The target is a cyanobacterial toxin of the RelE/ParE family, part of a type II toxin-antitoxin system. The sequence used here may be a single domain of it.

Target sequence: MTMPAVRFLPEAVEDLLETQRWYGRLEPALARDFAEAVAVAVERIRRDPRSFPLIHGEIRRLVLRQFPYAVYFREQSAEILVIALHGRQNPRRWQQRT

The binder is a 63-residue minibinder with this starting sequence: SIEEARKKAIENIKKELEKVKDPAPFSEIAVIGRLRLGFFLTPEQLEELRKFVRERYKKLANQ

Here is the predicted structure of the unmutated complex.
């Protein structure tokens, strides 16, 4: 049995890279820490995606441990689709994404 | 030198991505790799990698 692959919407990639750049301008080590926090989050999602709560329709949310951001994703066929990363101040941006 | 290390890092991730045959694992490797190199590569090198990823992903998705 193979683990599901995790795919990212282009908008989710932009969210991740923009957020990393912001932290890197504050301090380069934060950009590294952010990258690792995302890598850990992806592994957690791949390992047990259904352990994360449904927040709207089929969309689930994982709150990053060290950063005030959440990863939004859904299961789709044989893969997991990450649709957004955004801060707790604006949780509804992803509703315009599939 | 640091520039030699940067060039090697780009070569290594490109080689890794070229071995991937499916779009979804490709997407994951590319995103995590770009994040992990984001604080190390120059902006020009990050743009080079972005273009490579975009072009390669298109080929995989159209198979």
């Amino acid at each position: 049995m193979t683990m599901p692959a995790v795919r990212f919407l282009p908008e989710a990639v932009e969210d991740l890279l923009e957020t990393q750049r912001w932290y890197g301008r504050l301090e380069p080590a934060l950009a590294r820490d952010f990258a690792e926090a995302v890598a850990v989050a992806v592994e957690r999602i791949r390992r047990d995606p259904r352990s994360f709560p449904l927040i709207h329709g089929e969309i689930r949310r994982l709150v990053l441990r060290q950063f005030p951001y959440a990863v939004y994703f859904r299961e789709q066929s044989a893969e997991i689709l990450v649709i957004a990363l955004h801060g707790r101040q604006n949780p509804r941006r992803w509703q315009q994404r599939t | 030198s640091i520039e030699e290390a940067r060039k090697k890092a780009i070569e290594n991730i490109k080689k890794e991505l070229e071995k991937v045959k499916d779009p979804a694992p490709f997407s994951e490797i590319a995103v995590i790799g770009r994040l992990r190199l984001g604080f190390f590569l120059t902006p020009e090198q990050l743009e080079e990698l972005r273009k490579f990823v975009r072009e390669r992903y298109k080929k995989l998705a159209n198979q």

The site on the target combines a stretch of strand around V6, R7 and F8 with helical surfaces running from V13 to Q20 and from A31 to R46. The binder meets it with its second helix. All structures and outcomes here are computed, so every statement about binding is a prediction from a modeled interface.

Each step makes a few swaps in the template, the best design so far, and is judged against it. Swaps always refer to the binder.

## Step 1: positions 27 and 28

What happens when S27E and E28I are made in the starting design?

Result: A large predicted loss, and the template stays. Binder S27 rests against target R7 and hydrogen-bonds to the backbone of target F8, while binder E28 touches target V42 and forms a salt bridge with target R46. The variant cannot be placed reliably. Isoleucine cannot make that salt bridge, but either swap could be responsible.

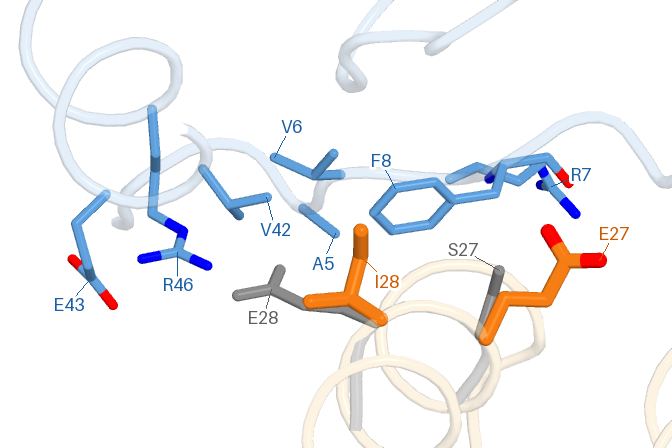
E28I and S27E near target R7, F8, V42 and R46, with the variant laid onto the earlier pose; old side chains are gray, new ones orange and target residues blue. Only one of the repeated predictions is pictured each time, with dashes for its possible hydrogen bonds; only those that persist from model to model count as bonds in the text.

## Step 2: positions 23, 25 and 39

How does the design respond to P23E, P25S and F39D?

Result: Predicted affinity is lower, so the swaps are dropped. Binder F39 lies against target A31 and R32. Aspartate forms a salt bridge with that arginine but gives up the alanine. Binder S25 only grazes target A5, where proline packed, and position 23 has no lasting contact either way. The new charge pair may not repay the lost nonpolar contact.

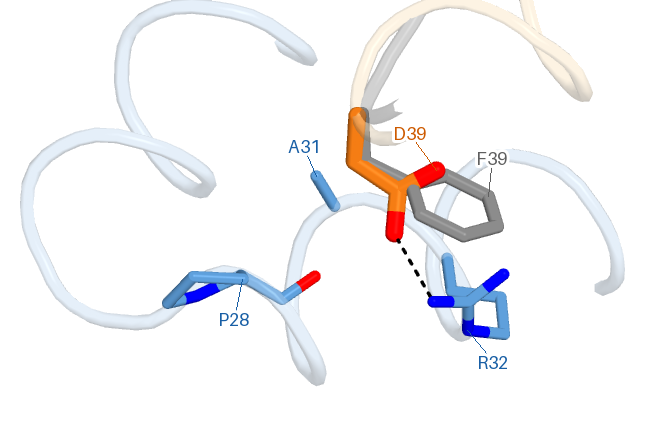
F39D beside target P28, A31 and R32.

## Step 3: positions 25 and 35

What do P25A and L35N do together?

Result: The predicted effect is negative, and the template is unchanged. Binder L35 nestles among target L16, L17, Q20, A35 and V38, with a backbone hydrogen bond to Q20. In the variant the binder sits differently: its N35 meets target Q89 and its A25 leaves target A5. A polar amide probably suits the leucine's largely hydrophobic pocket poorly.

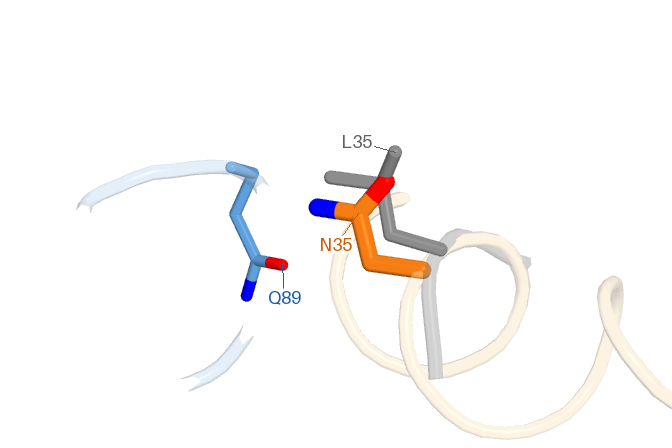
L35N near target Q89, with the old binder laid onto the new pose.

## Step 4: positions 23, 25 and 36

How does the combination of P23I, P25D and R36K fare?

Result: It is predicted to destabilize the complex greatly and is set aside. Binder K36 only brushes target A35, E36 and A39, without arginine's salt bridge to E36. Binder D25 loses target A5, and binder I23 scarcely reaches target R7. The unchanged binder S27 also lets go of target R7 and F8, so the damage cannot be assigned to one swap.

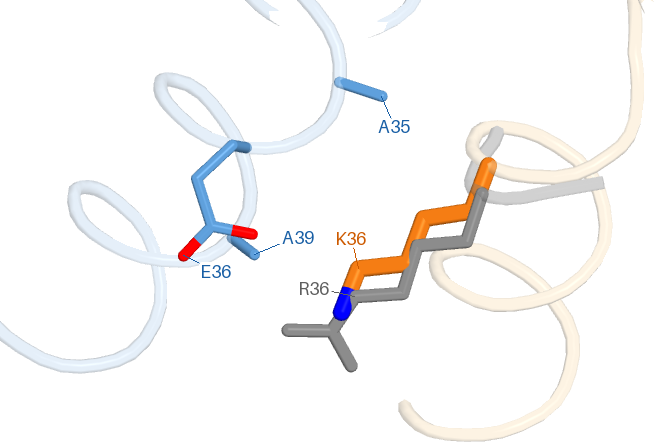
R36K next to target A35, E36 and A39.

## Step 5: positions 22, 25 and 27

What follows from D22T, P25N and S27N?

Result: Predicted affinity is higher, and this variant becomes the template. Binder N27 keeps serine's contact with target R7 and its hydrogen bond to the target F8 backbone, a role well suited to an amide. Binder N25 just grazes target A5, loop position 22 stays out of steady contact, and binder E28 slips off target V42. These contacts do not explain the gain.

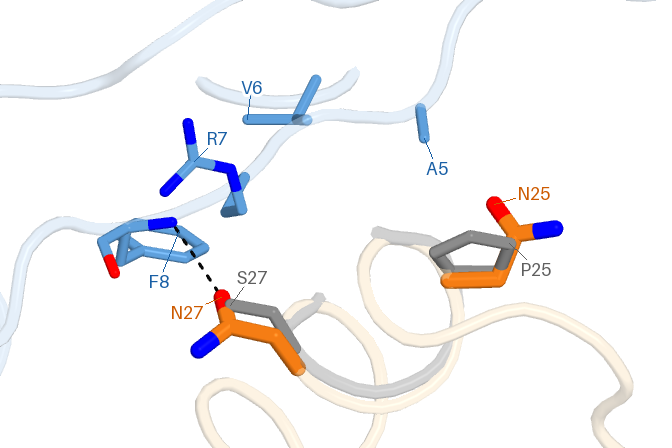
S27N and P25N along target A5, V6, R7 and F8.

## Step 6: positions 25 and 27

What if N25E is paired with N27S?

Result: A predicted loss, so both asparagines stay. The restored serine makes the same contacts with target R7 and F8, and binder E25 skims target A5 as asparagine did. Binder A24 even gains packing on target E79, and binder E28 regains target V42. At least one asparagine seems to help, though the contacts do not show why.

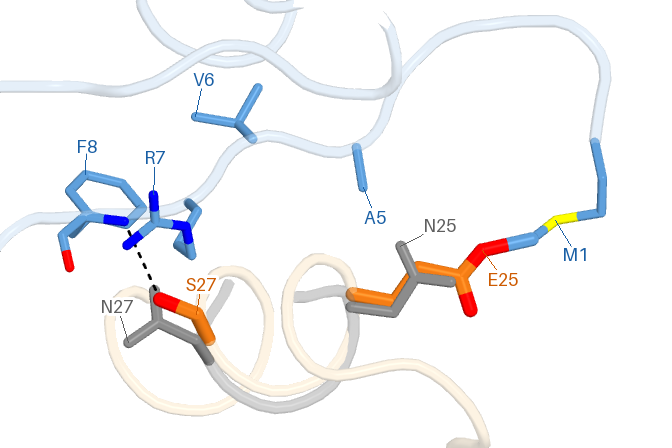
N27S and N25E near target M1, A5, R7 and F8.

## Step 7: positions 24 and 39

Where do A24S and F39P take the design?

Result: The predicted effect is positive, and both enter the template. Binder A24 only brushes the target, whereas serine packs against target R7 and hydrogen-bonds to target E79. Binder F39, which in the previous template spreads over target Q20, R21, G24, P28 and A31, gives way to a compact proline against target A31 and R32. The new hydrogen bond, the smaller ring or both could account for the gain.

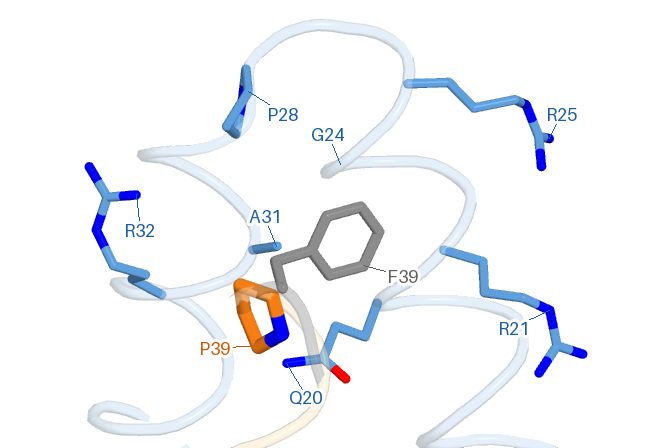
F39P among target Q20, R21, G24, P28, A31 and R32.

## Step 8: positions 19 and 32

What is the effect of K19E with I32L?

Result: Predicted affinity is essentially unchanged, and the template is kept. Binder position 19, in the first helix, has no steady contact with either charge. At binder position 32, leucine leans on target V42 instead of A39, trading one nonpolar neighbor for another. Binder P39 gains target Q20 while binder R36 loses its salt bridge, changes that may offset each other.

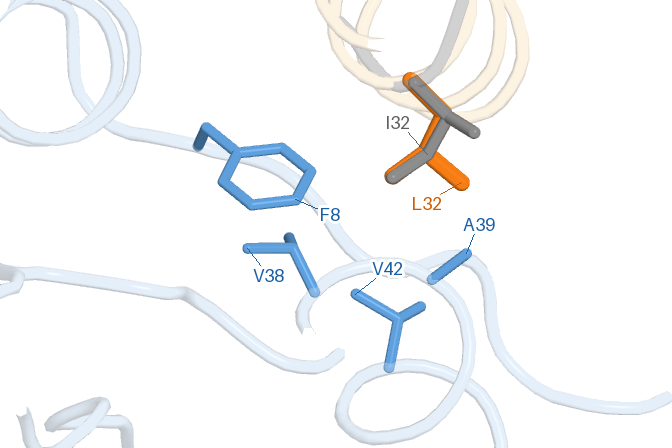
I32L near target F8, V38, A39 and V42.

## Step 9: positions 28 and 34

How do E28V and R34H change the prediction?

Result: Predicted affinity is much lower, and neither is kept. In the template, binder E28 packs on target V6, hydrogen-bonds to its backbone and pairs with target R46, though it lies near the like charge of target E43. Valine touches target V6 and F8 but makes neither polar link, a plausible cost. Binder H34 loses arginine's faint contact with target V13, L17 and Q20. Binder S24 and V31 also lose target R7 and V13, respectively.

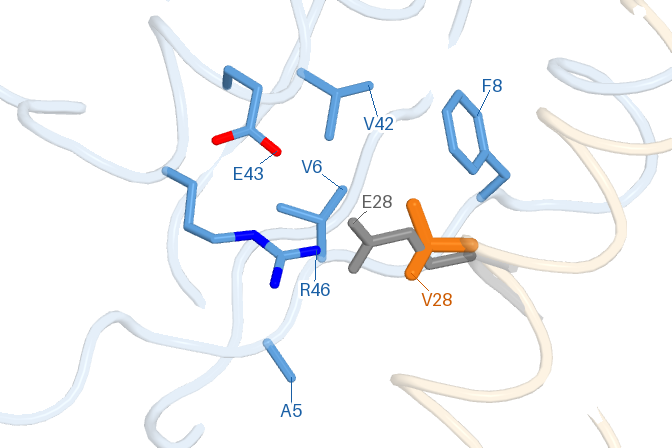
E28V among target V6, F8, V42, E43 and R46.

## Step 10: positions 24 and 35

What comes of S24W and L35F?

Result: The predicted effect is strongly negative, and the template stands. No dependable pose emerges. Tryptophan replaces the small binder serine that bonds to target E79, and phenylalanine replaces the leucine fitted among target L16, Q20, A35 and V38. Either aromatic side chain may be too bulky for its place.

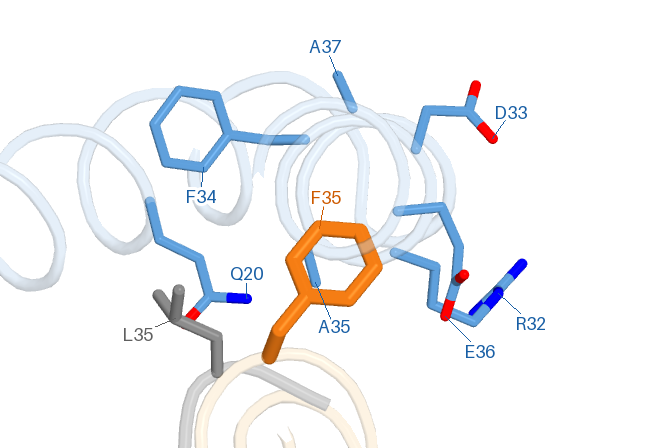
L35F near target Q20, A35 and E36, with the variant laid onto the earlier pose.

## Step 11: positions 28 and 39

What happens with E28M and P39K?

Result: A large predicted loss, so the pair is not carried forward. Binder M28 exchanges glutamate's polar links for packing on target A5, V6, V42 and R46. Binder K39 only skims target G24, P28 and A31, losing proline's seat on A31 and R32; its positive charge may be unwelcome near that arginine. Binder S24 and V31 again lose target R7 and V13.

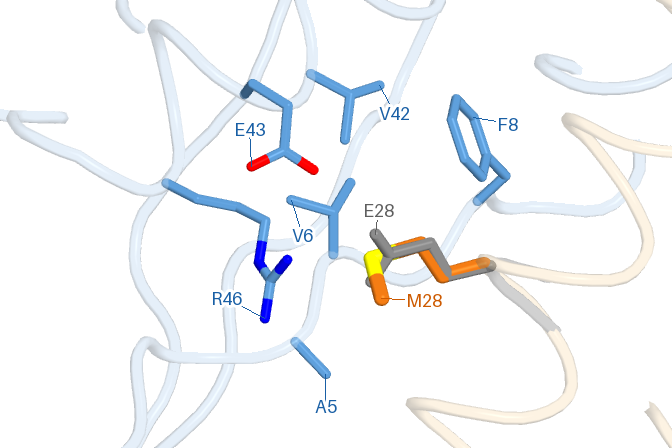
E28M among target A5, V6, V42, E43 and R46.

## Step 12: positions 28 and 57

How does E28I fare alongside Y57F?

Result: The pair is predicted to destabilize the complex severely and is discarded. The model finds no trustworthy pose. Binder Y57, in the third helix, has no steady target contact, so suspicion falls mainly on isoleucine, which cannot replace glutamate's bonds to target V6 and R46. An effect of Y57F on the binder's fold remains possible.

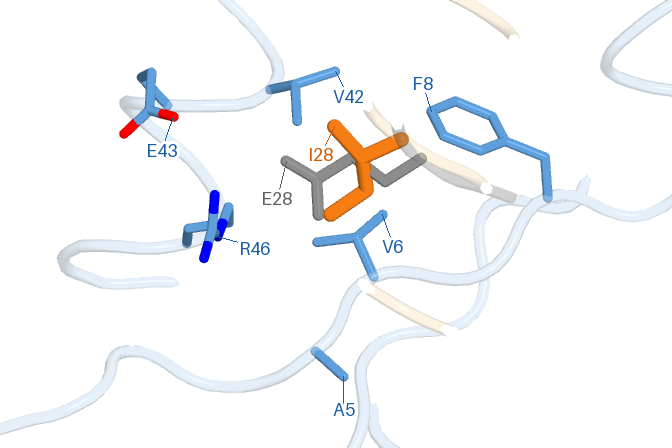
E28I near target V6, F8, V42 and R46.

## Step 13: positions 28 and 35

What do E28L and L35A bring?

Result: Predicted affinity falls far below that of the template, which stays. The binder's placement becomes uncertain. Leucine at binder position 28 cannot form the salt bridge to target R46, and alanine at binder position 35 is probably too short to fill the pocket by target L16 and V38. Their separate costs are unknown.

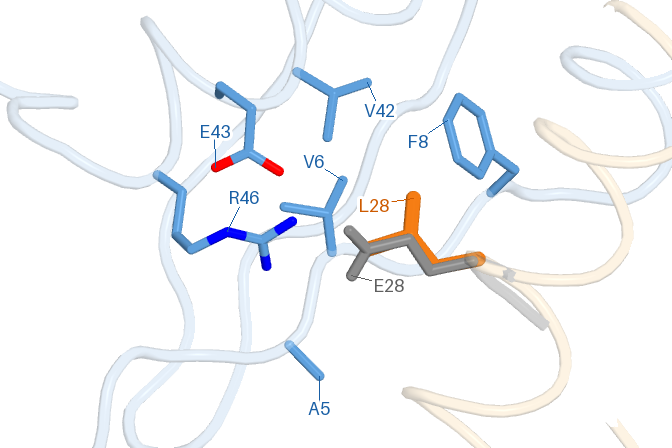
E28L near target V6, V42 and R46, with the variant laid onto the earlier pose.

## Step 14: positions 24, 28 and 36

What is predicted for S24G, E28K and R36P?

Result: A large predicted loss, and all three are dropped. There is no reliable pose to inspect. Glycine removes the hydroxyl that bonds to target E79, lysine would bring a positive charge toward target R46, and proline removes the salt bridge to target E36. Glycine and proline may also unsettle the binder's helix.

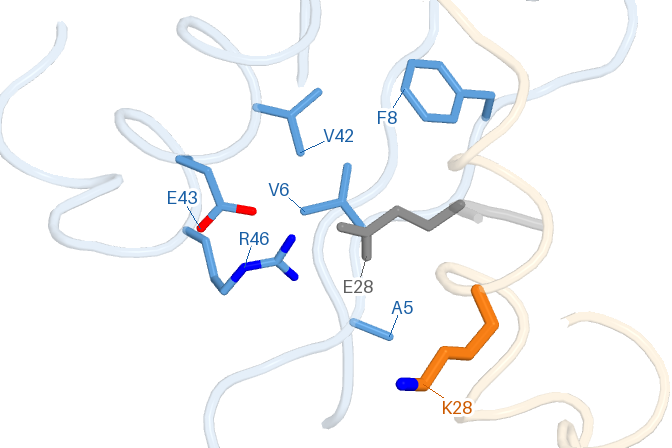
E28K near target V6, E43 and R46, with the variant laid onto the earlier pose.

## Step 15: positions 28 and 46

How does the template respond to E28M with L46K?

Result: The pair is predicted to stabilize the complex and forms the new template. Binder M28 packs on target A5, V6, V42 and R46, giving up glutamate's polar bonds but also its like-charge encounter with target E43. Binder I32 gains target V38 and binder P39 gains target Q20, while binder S24 and V31 lose target R7 and V13.

Methionine makes the same contacts in step 11, which suggests that P39K drives the loss there. Binder position 46, in the third helix, has no steady target contact before or after, but L46K may still contribute indirectly.

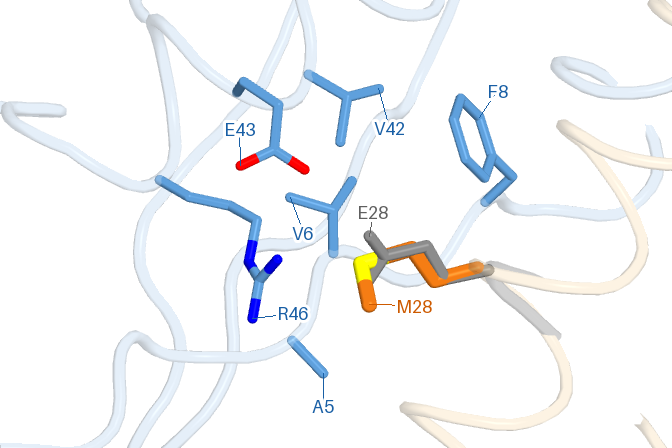
E28M beside target A5, V6, V42, E43 and R46.

## Step 16: positions 24, 32 and 35

What follows when S24Y, I32V and L35F are combined?

Result: The predicted effect is strongly negative, so the template holds. The variant has no convincing pose. As in step 10, aromatic rings replace the binder serine by target E79 and the binder leucine by target L16, and crowding is again a possible cause. Valine also shortens the binder side chain that covers target V38 and A39.

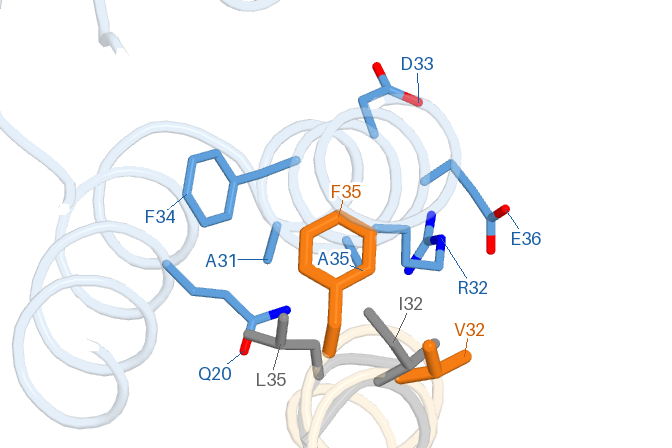
L35F and I32V near target Q20, R32, A35 and E36, with the variant laid onto the earlier pose.

## Step 17: positions 27, 28 and 57

What do N27E, M28D and Y57D do as a set?

Result: Predicted affinity is far lower, and none is adopted. The binder cannot be positioned with confidence. Glutamate replaces the amide that bonds to the target F8 backbone, and aspartate puts a short, charged group where methionine covers target V6 and V42. Binder Y57 only grazes target R7, so that arginine's nearness offers no assurance that added acids will help.

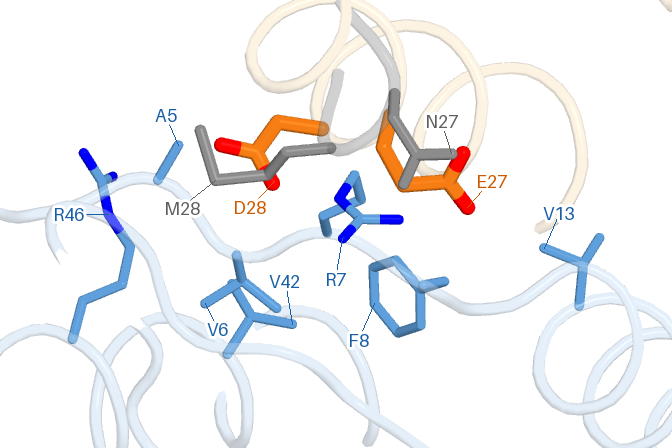
M28D and N27E near target V6, R7, F8, V42 and R46, with the variant laid onto the earlier pose.

## Step 18: positions 28 and 39

What is the outcome of M28I with P39G?

Result: A large predicted loss, leaving the template as it is. No pose is well supported. Isoleucine branches close to the backbone and may lack methionine's reach from target A5 to R46. Glycine removes the ring that rests on target Q20, A31 and R32. Either could undo the fit.

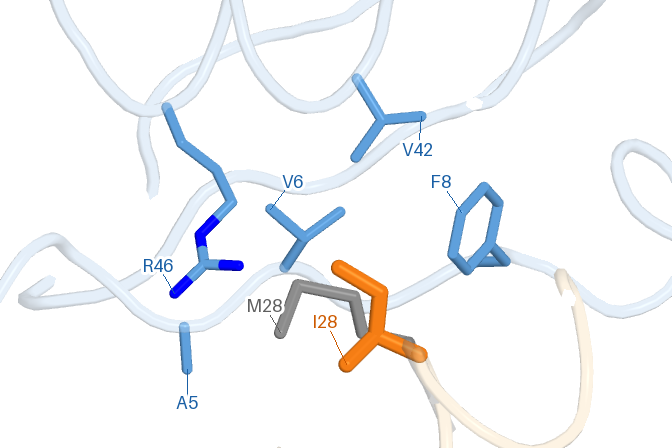
M28I near target A5, V6, F8, V42 and R46.

## What the target wants

The best design is the template from step 15, carrying D22T, A24S, P25N, S27N, E28M, F39P and L46K. Its predicted affinity is far higher than the starting design's, and its interface is modeled with confidence.

Final sequence: SIEEARKKAIENIKKELEKVKTPSNFNMIAVIGRLRLGPFLTPEQKEELRKFVRERYKKLANQ

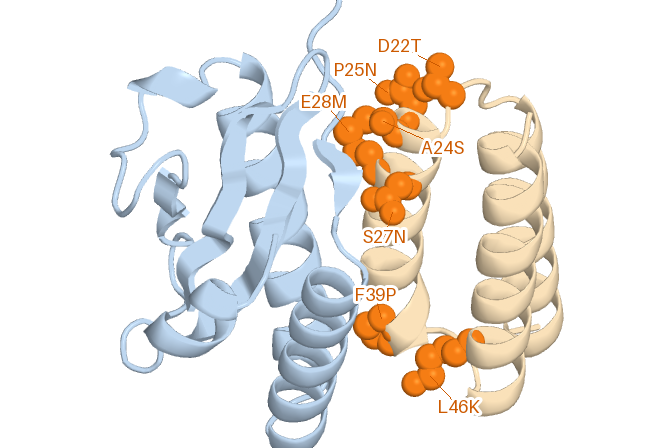
The whole final complex, with the target pale blue, the binder pale orange and side chains that differ from the start shown as orange spheres.

The predictions favor a binder helix with a nonpolar middle and polar contacts on either side. Toward the target's strand, they favor small polar residues: binder S24 bonding to target E79, and binder N27 lying on target R7 and bonding to the F8 backbone.

In the middle, binder V31 covers target F8, binder I32 covers target V38 and A39, and binder L35 fills the pocket by target L16, Q20, A35 and V38. Leucine appears tolerable at binder position 32. At binder position 28, the predictions favor a long, unbranched side chain that reaches target R46, with methionine in the best design and glutamate also workable. Farther along, binder R36 pairs with target E36, and a compact binder P39 rests on target Q20, A31 and R32.

The predictions disfavor variants with aromatic residues or glycine at binder position 24, glutamate at 27, and branched nonpolar residues, aspartate or lysine at 28. The same holds for the replacements tried for L35 and R36, and for a charge or glycine at 39. Every swap came with others, so these preferences are inferences from combinations.